The target is a histidine-containing phosphotransfer protein from Asparagus officinalis.

Target sequence: MESASLKAELEANLEYMIEEKLVNECYLDVGSLQSPACSNIFDQSLSDAYEESVELMNKLNELFSNNADLDYPEIEDAASKLHMCMARIGSEKMSHAATVLRHFAWLSNKERCLNAFAEVRQKYNTLQSDLERVVELFDLIMKAEAEGK

Starting minibinder: SVATLIAKLALYALLFFFLMRKGRREAANYLFSLMAGDEEEEEEDEDEDDDQLQRRFSRAMQIASRRVEREAAAA

Co-folded model of the target and the binder:
């Protein structure tokens, strides 16, 4: 498998993630990159925010597992935390979807919460799938270059 | 645009630490070279530990961020 083709696919996937606002510039409005403490937190906190988002999505899946009885305060709390994690990562689409879910949980609107969570789940699955493909492409490129440059 | 450049830096940082957390040091180092825009990694250091590599990446991010801010100010 040719490494040039894999690198082209990688670049296209990265550009797609930026164009679809799966990761965008919102990250830099907080904390300023000029601070030494902010600089250190900037690098590690993105990974920490992503790992927290995994746990928040698991919790939301549990909260929605029984459609007959939604725990609106718990959903509102989880959605608020998810919003903050996604804003920290710079995922405008995820941050917005989480805000919509938080809003309808605050209103205790069952049907709107179900619809909003479906949007949250769909956008999160897209983010995860895009990240997984990028990781796979890096691995394939490393293998291709090691074998035959 | 400046916004696109900033989003690219944020995506590279997310991916770098994601790869390092999964133990894919070589892939993370390759991502580092993409961010620098060429193959001018300061030097190949086979004894560099993960903390040293992460600090080197953080410094490169600061430099790239300052370059983007200078470009925005010039506009």
């Amino acid at each position: 498998m040719e490494s040039a083709s894999l690198k082209a696919e990688l670049e296209a996937n990265l550009e797609y993630m930026i164009e679809e606002k799966l990761v965008n510039e919102c990250y830099l409005d907080v904390g300023s990159l000029q601070s030494p403490a902010c600089s250190n937190i900037f690098d590690q906190s993105l990974s920490d925010a992503y790992e927290e988002s995994v746990e928040l999505m698991n919790k939301l899946n549990e909260l929605f597992s029984n459609n007959a009885d939604l725990d609106y305060p718990e959903i509102e709390d989880a959605a608020s935390k998810l919003h903050m994690c996604m804003a920290r990562i710079g995922s405008e689409k995820m941050s917005h979807a989480a805000t919509v879910l938080r809003h309808f949980a605050w209103l205790s609107n069952k049907e709107r919460c179900l619809n909003a969570f479906a949007e949250v789940r769909q956008k999160y699955n897209t983010l995860q799938s895009d990240l997984e493909r990028v990781v796979e492409l890096f691995d394939l490129i490393m293998k291709a270059e090691a074998e035959g440059k | 645009s400046v916004a696109t450049l900033i989003a690219k830096l944020a995506l590279y940082a997310l991916l770098f630490f994601f790869l390092m957390r999964k133990g894919r040091r070589e892939a993370a180092n390759y991502l580092f070279s993409l961010m620098a825009g060429d193959e001018e990694e300061e030097e190949e250091d086979e004894d560099e530990d993960d903390d040293q590599l992460q600090r080197r990446f953080s410094r490169a991010m600061q430099i790239a961020s300052r370059r983007v801010e200078r470009e925005a100010a010039a506009a």

All structures and outcomes here are computed predictions, untested by experiment.

What does A7I/Y12F do in the binder's first helix? Predicted binding is weaker. Binder A7 sits against target I18 and N24, while binder Y12 only grazes target L14. Branched isoleucine may crowd the space alanine fills, but the variant's placement is too uncertain to tell. The starting design remains the current lead.

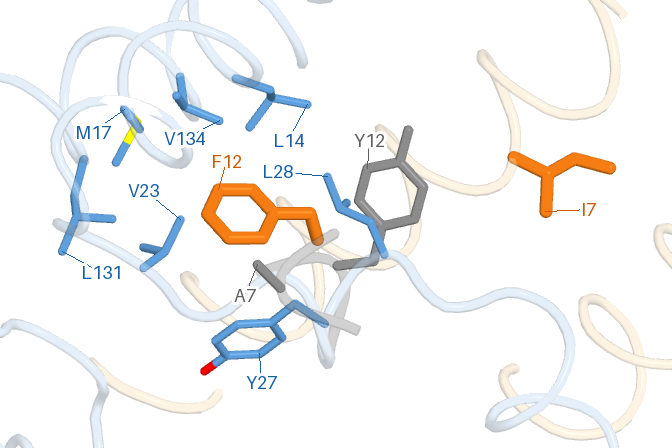
Y12F and A7I near target L14, M17, V23 and L28, with old side chains gray, new ones orange and target residues blue. Only one of the repeated predictions is pictured each time, with dashes for its possible hydrogen bonds; some don't hold up in repeat predictions, and the text doesn't count them.

How does F18D/Y30N/L31V fare? It comes out behind in the prediction, with no reliable placement. Binder F18, in helix 1, rests on target Y50 and V135. In helix 2, binder Y30 covers target F138, I141 and M142, and binder L31 also meets F138. Smaller or more polar replacements probably cover these hydrophobic surfaces less well.

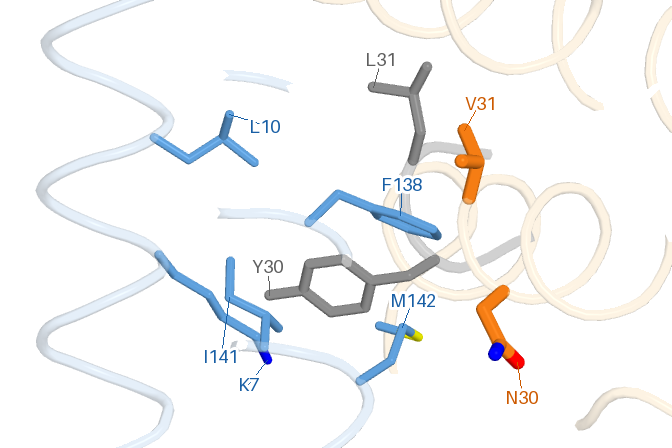
Y30N and L31V near target L10, F138, I141 and M142.

What happens with K8E/S65N? The design is predicted to bind worse, and its position is uncertain. Binder K8, in helix 1, leans on target I18, while binder S65, in helix 3, hardly reaches target L33. Reversing the charge at position 8 may be unfavorable against this acidic target, though the mutations are not separated.

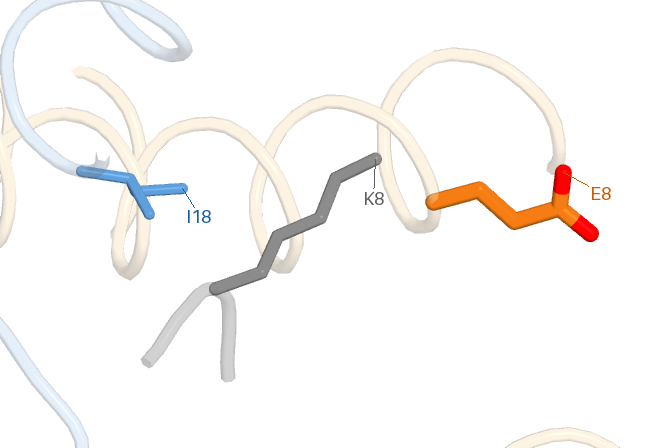
K8E beside target I18, with the variant laid onto the earlier design's pose.

What about L11M/L14I/F17Y/M61S? This is a poorer predicted binder, with no dependable pose. In helix 1 of the current lead, L11 nestles among target L14, M17, I18 and V23, binder L14 meets target V23 and L46, and binder F17 lies against target D43. Binder M61, in helix 3, touches target F42. Reshaping any of these contacts could be responsible.

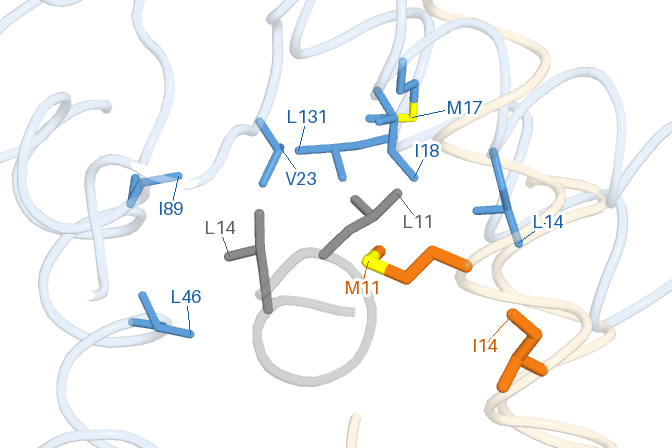
L11M and L14I near target M17, I18, V23 and L46, with the variant laid onto the earlier design's pose.

What comes of F17A/E69R? The modelled interaction gets much stronger, and this becomes the current lead. Where binder F17 met target D43, alanine lies against target S47 and Y50. Binder L14 trades target L46 for Y50 and L131, and binder L15 also gains L131, although binder A7 loses target N24. Removing the ring plausibly lets helix 1 settle closer. In helix 3, binder R69 still touches target Q34 but lacks glutamate's hydrogen bond. Its positive charge may also help, so the credit is shared.

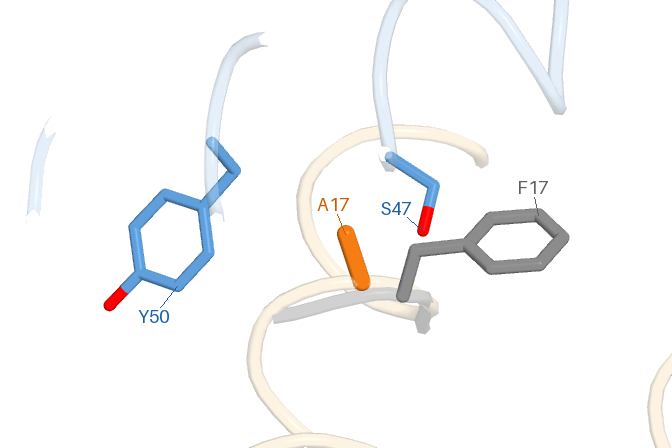
F17A beside target S47 and Y50, with the old binder laid onto the new pose.

How does K8M/R24F compare? Predicted binding is far weaker, and the variant cannot be placed reliably. In the current lead, K8 forms a salt bridge with target E11, and R24, in the loop after helix 1, pairs with target E132 and D139. Neither methionine nor phenylalanine can pair with an acid, which likely explains the loss.

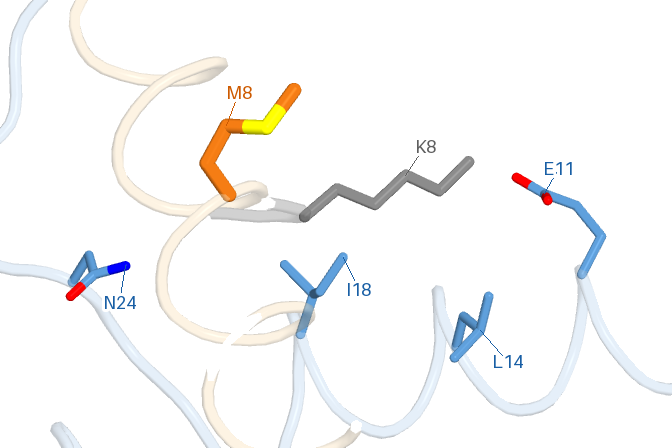
K8M near target E11, L14 and I18, with the variant laid onto the earlier design's pose.

What does A13L/L14F do to helix 1's fit? The design falls far behind in the prediction. Binder position 13 moves from target F42 and L46 to I41. Binder F14 keeps target I89 and L131 but exchanges Y50 for V23 and L46. The pose shifts, and despite some new contacts, binder L15 and F18 lose target L131 and binder A17 loses target S47. The added hydrophobic bulk seems to unseat the helix.

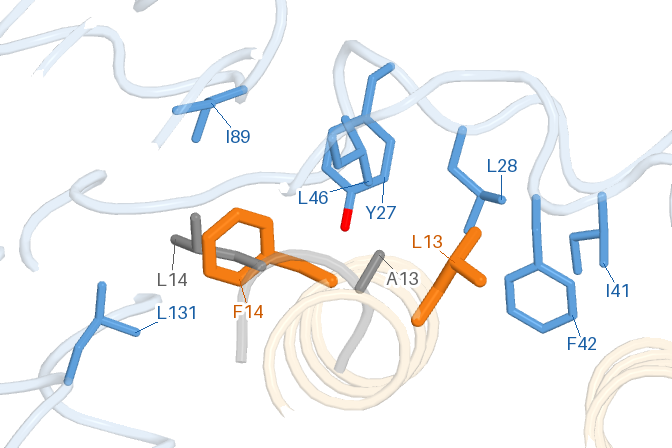
L14F and A13L near target I41, F42, L46, I89 and L131.

What is the effect of L19F/V68L? The modelled interaction gets much weaker, leaving no trustworthy pose. Binder L19, in helix 1, touches target V135, and binder V68, in helix 3, touches target L33. Both mutations enlarge a hydrophobic side chain already in contact, so crowding is possible.

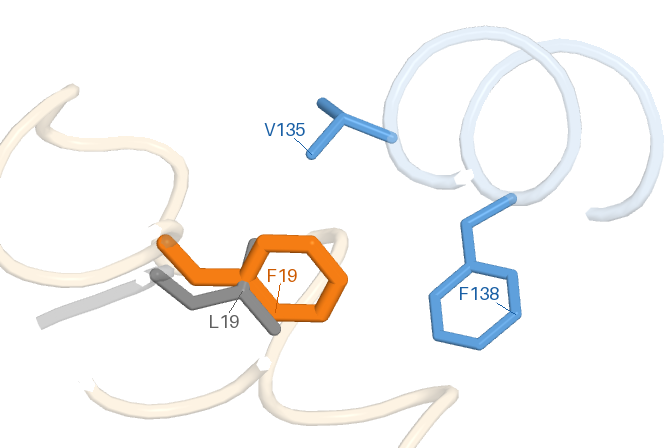
L19F beside target V135 and F138.

Where does F18Y/L19I/Y30N/L31V leave the design? It is predicted to bind far worse. Binder Y18 keeps phenylalanine's contacts and adds a hydrogen bond to target E132, while binder I19 and V31 still touch target V135 and F138, respectively. Binder N30 gains a hydrogen bond to target D139 but gives up I141. Elsewhere, binder K8 loses target I18, and target F138 exchanges binder A27 for L15. Both steps containing Y30N/L31V fare worse, suggesting that helix 2 needs its larger side chains, though the contacts explain the size of this drop poorly.

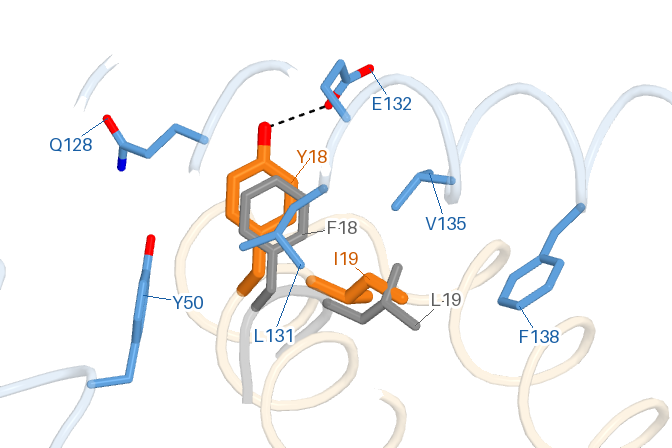
F18Y and L19I near target Y50, L131, E132 and V135.

How does I6L/L9I, a swap of isomers in helix 1, turn out? It is a much poorer predicted binder. Binder position 6 keeps target L28 and trades D29 for L33, while position 9 moves from target L33 to L28 and F42. Binder F57 loses target D43, and binder K22 gains a salt bridge with target E132. These exchanges do not clearly account for the result.

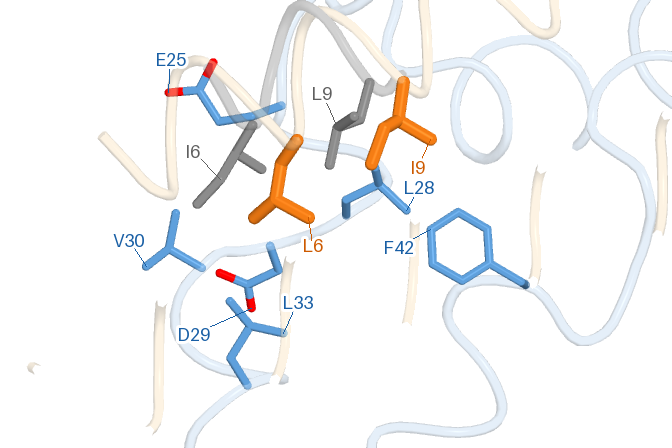
I6L and L9I near target L28, D29, L33 and F42.

What follows from R21N/R24L? Predicted binding is much weaker, and the placement is unreliable. Binder R21, late in helix 1, lies along target Y50 and V54 and pairs with E51, while binder R24 pairs with target E132 and D139. Neutral replacements cannot form those salt bridges, a likely cause of the drop.

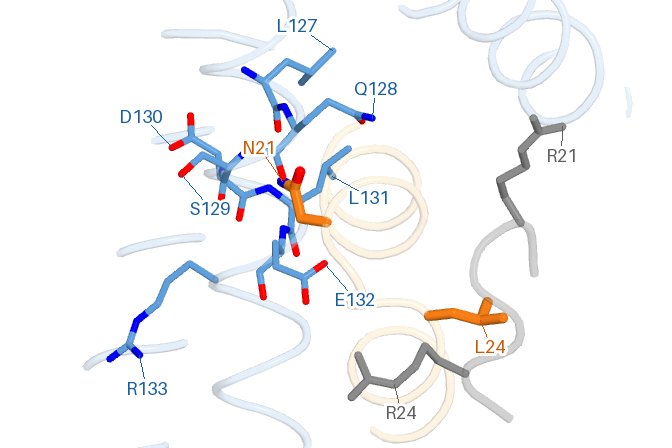
R21N and R24L with target L127 through R133, with the variant laid onto the earlier design's pose.

What does K8R/E26S/M61Q bring? It comes out ahead in the prediction and becomes the current lead. Binder R8 keeps the salt bridge with target E11 and the contact with I18, and also reaches target L14. Binder S26, in helix 2, only brushes target D139 and M142, but removing glutamate may ease repulsion near D139. Binder Q61 keeps target F42 and loses S39, and binder R69 leaves target Q34. The gain cannot be assigned to one mutation.

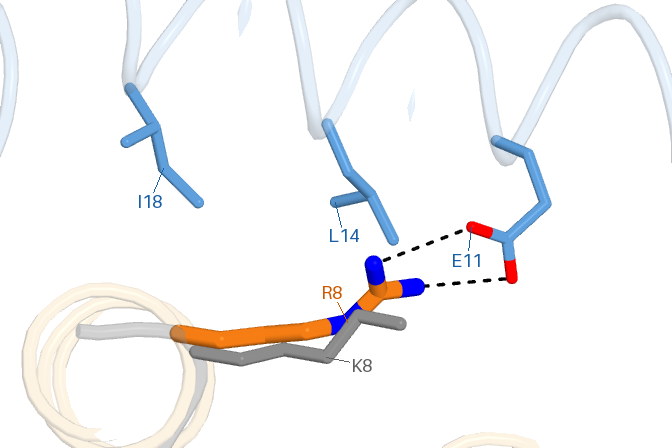
K8R beside target E11, L14 and I18.

How does helix 1 respond to A7D/L14H/L15F? The design is predicted to bind much worse, and no pose is dependable. Binder A7 touches target I18 and N24, binder L14 sits among target Y50, I89 and L131, and binder L15 meets target L131 and V134. A charge, a polar ring and a larger ring could each upset these mostly nonpolar contacts.

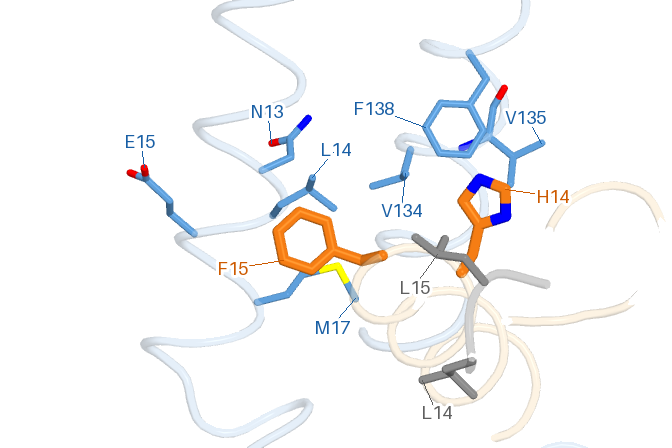
L14H and L15F near target L14, M17, V134 and F138, with the variant laid onto the earlier design's pose.

What results from L11G/A17G/R24K? The modelled interaction gets far weaker, and the binder's position is uncertain. Glycine removes the side chains that binder L11 sets against target L14, M17, I18 and V23, and binder A17 against target S47 and Y50. It also tends to destabilize helices. Lysine retains the charge that binder R24 offers target E132 and D139, so the glycines are the likelier cause.

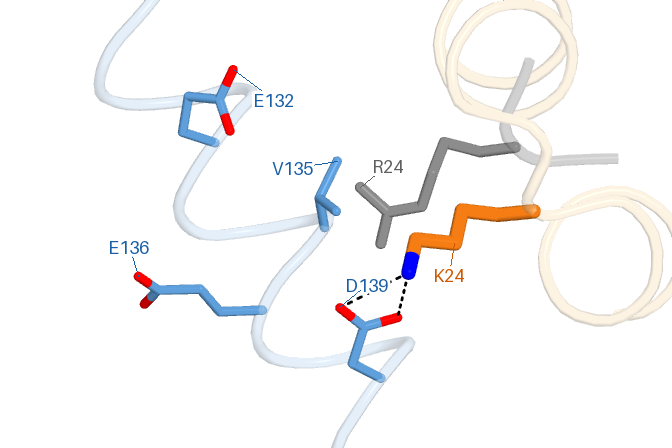
R24K near target E132, V135 and D139.

And R21Y/R24L? It lands far behind in the prediction, without a reliable pose. Tyrosine and leucine might preserve the binder's contacts with target Y50, V54 and V135, but not the salt bridges to target E51, E132 and D139. Together with the R21N/R24L step, this suggests that charge matters at one or both positions.

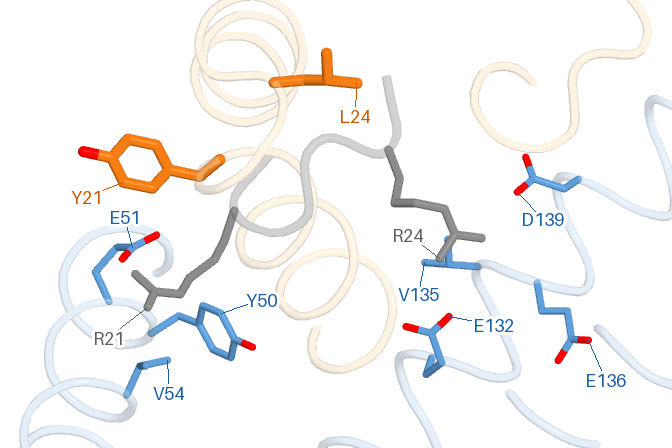
R21Y and R24L near target E51, V54, E132 and D139, with the variant laid onto the earlier design's pose.

What changes with A13Q/F18H/S33R/S65Q? It is a better predicted binder and becomes the current lead. Binder Q13 keeps alanine's contact with target L46 and adds hydrogen bonds to the backbone of target D43, L46 and S47. Binder H18 gives up target V135 but stays against Y50, L131 and E132, hydrogen bonding to Y50 and E132. In helix 2, where S33 had no steady contact, binder R33 pairs with target E145, though it approaches the like charge of target K7. Binder Q65 moves from target L33 to I41. The new polar bonds plausibly outweigh contacts lost by binder F57, S58 and R69, but no mutation is tested alone.

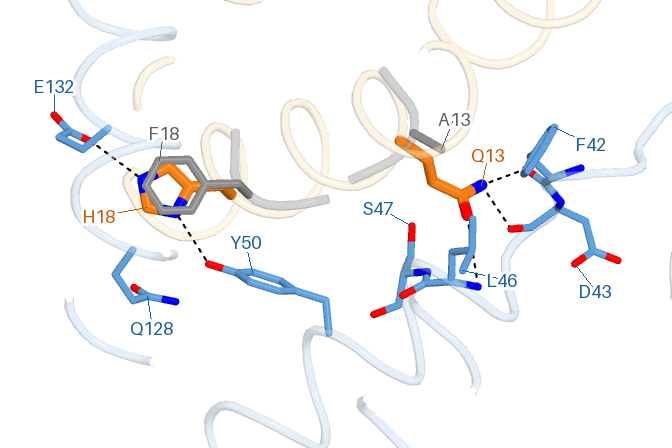
F18H and A13Q near target D43, L46, S47, Y50 and E132.

This design is the best overall, with a confidently modelled interface and far stronger predicted binding than the start. It carries F17A/E69R, K8R/E26S/M61Q and A13Q/F18H/S33R/S65Q.

Final sequence: SVATLIARLALYQLLFAHLMRKGRRSAANYLFRLMAGDEEEEEEDEDEDDDQLQRRFSRAQQIAQRRVRREAAAA

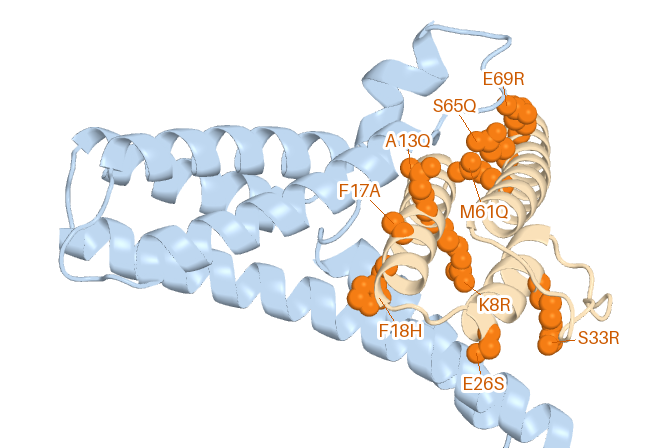
The final complex, with the target pale blue, the binder pale orange and side chains that differ from the start as orange spheres.

What does this target want from a binder? The predictions favor a closely fitted hydrophobic face on helix 1: binder L11 against target L14 and M17, binder L14 against target Y50 and I89, and binder L15 and L19 against target L131, V134 and V135, with small alanines at binder positions 7 and 17. On helix 2, they favor keeping binder Y30, L31 and L34 over target F138.

Around that core, they favor positive charge: binder R8 for target E11, R21 for E51, R24 for E132 and D139, and R33 for E145. Binder Q13 and H18 supply hydrogen bonds, and helix 3 adds contacts near target C38, I41 and F42.

The predictions disfavor removing the charges at binder positions 8, 21 and 24, adding hydrophobic bulk at 13, 14, 17 or 19, shrinking 30 and 31, swapping I6 and L9, and putting glycine in helix 1. Since every step combines mutations, these preferences are inferred from groups of changes.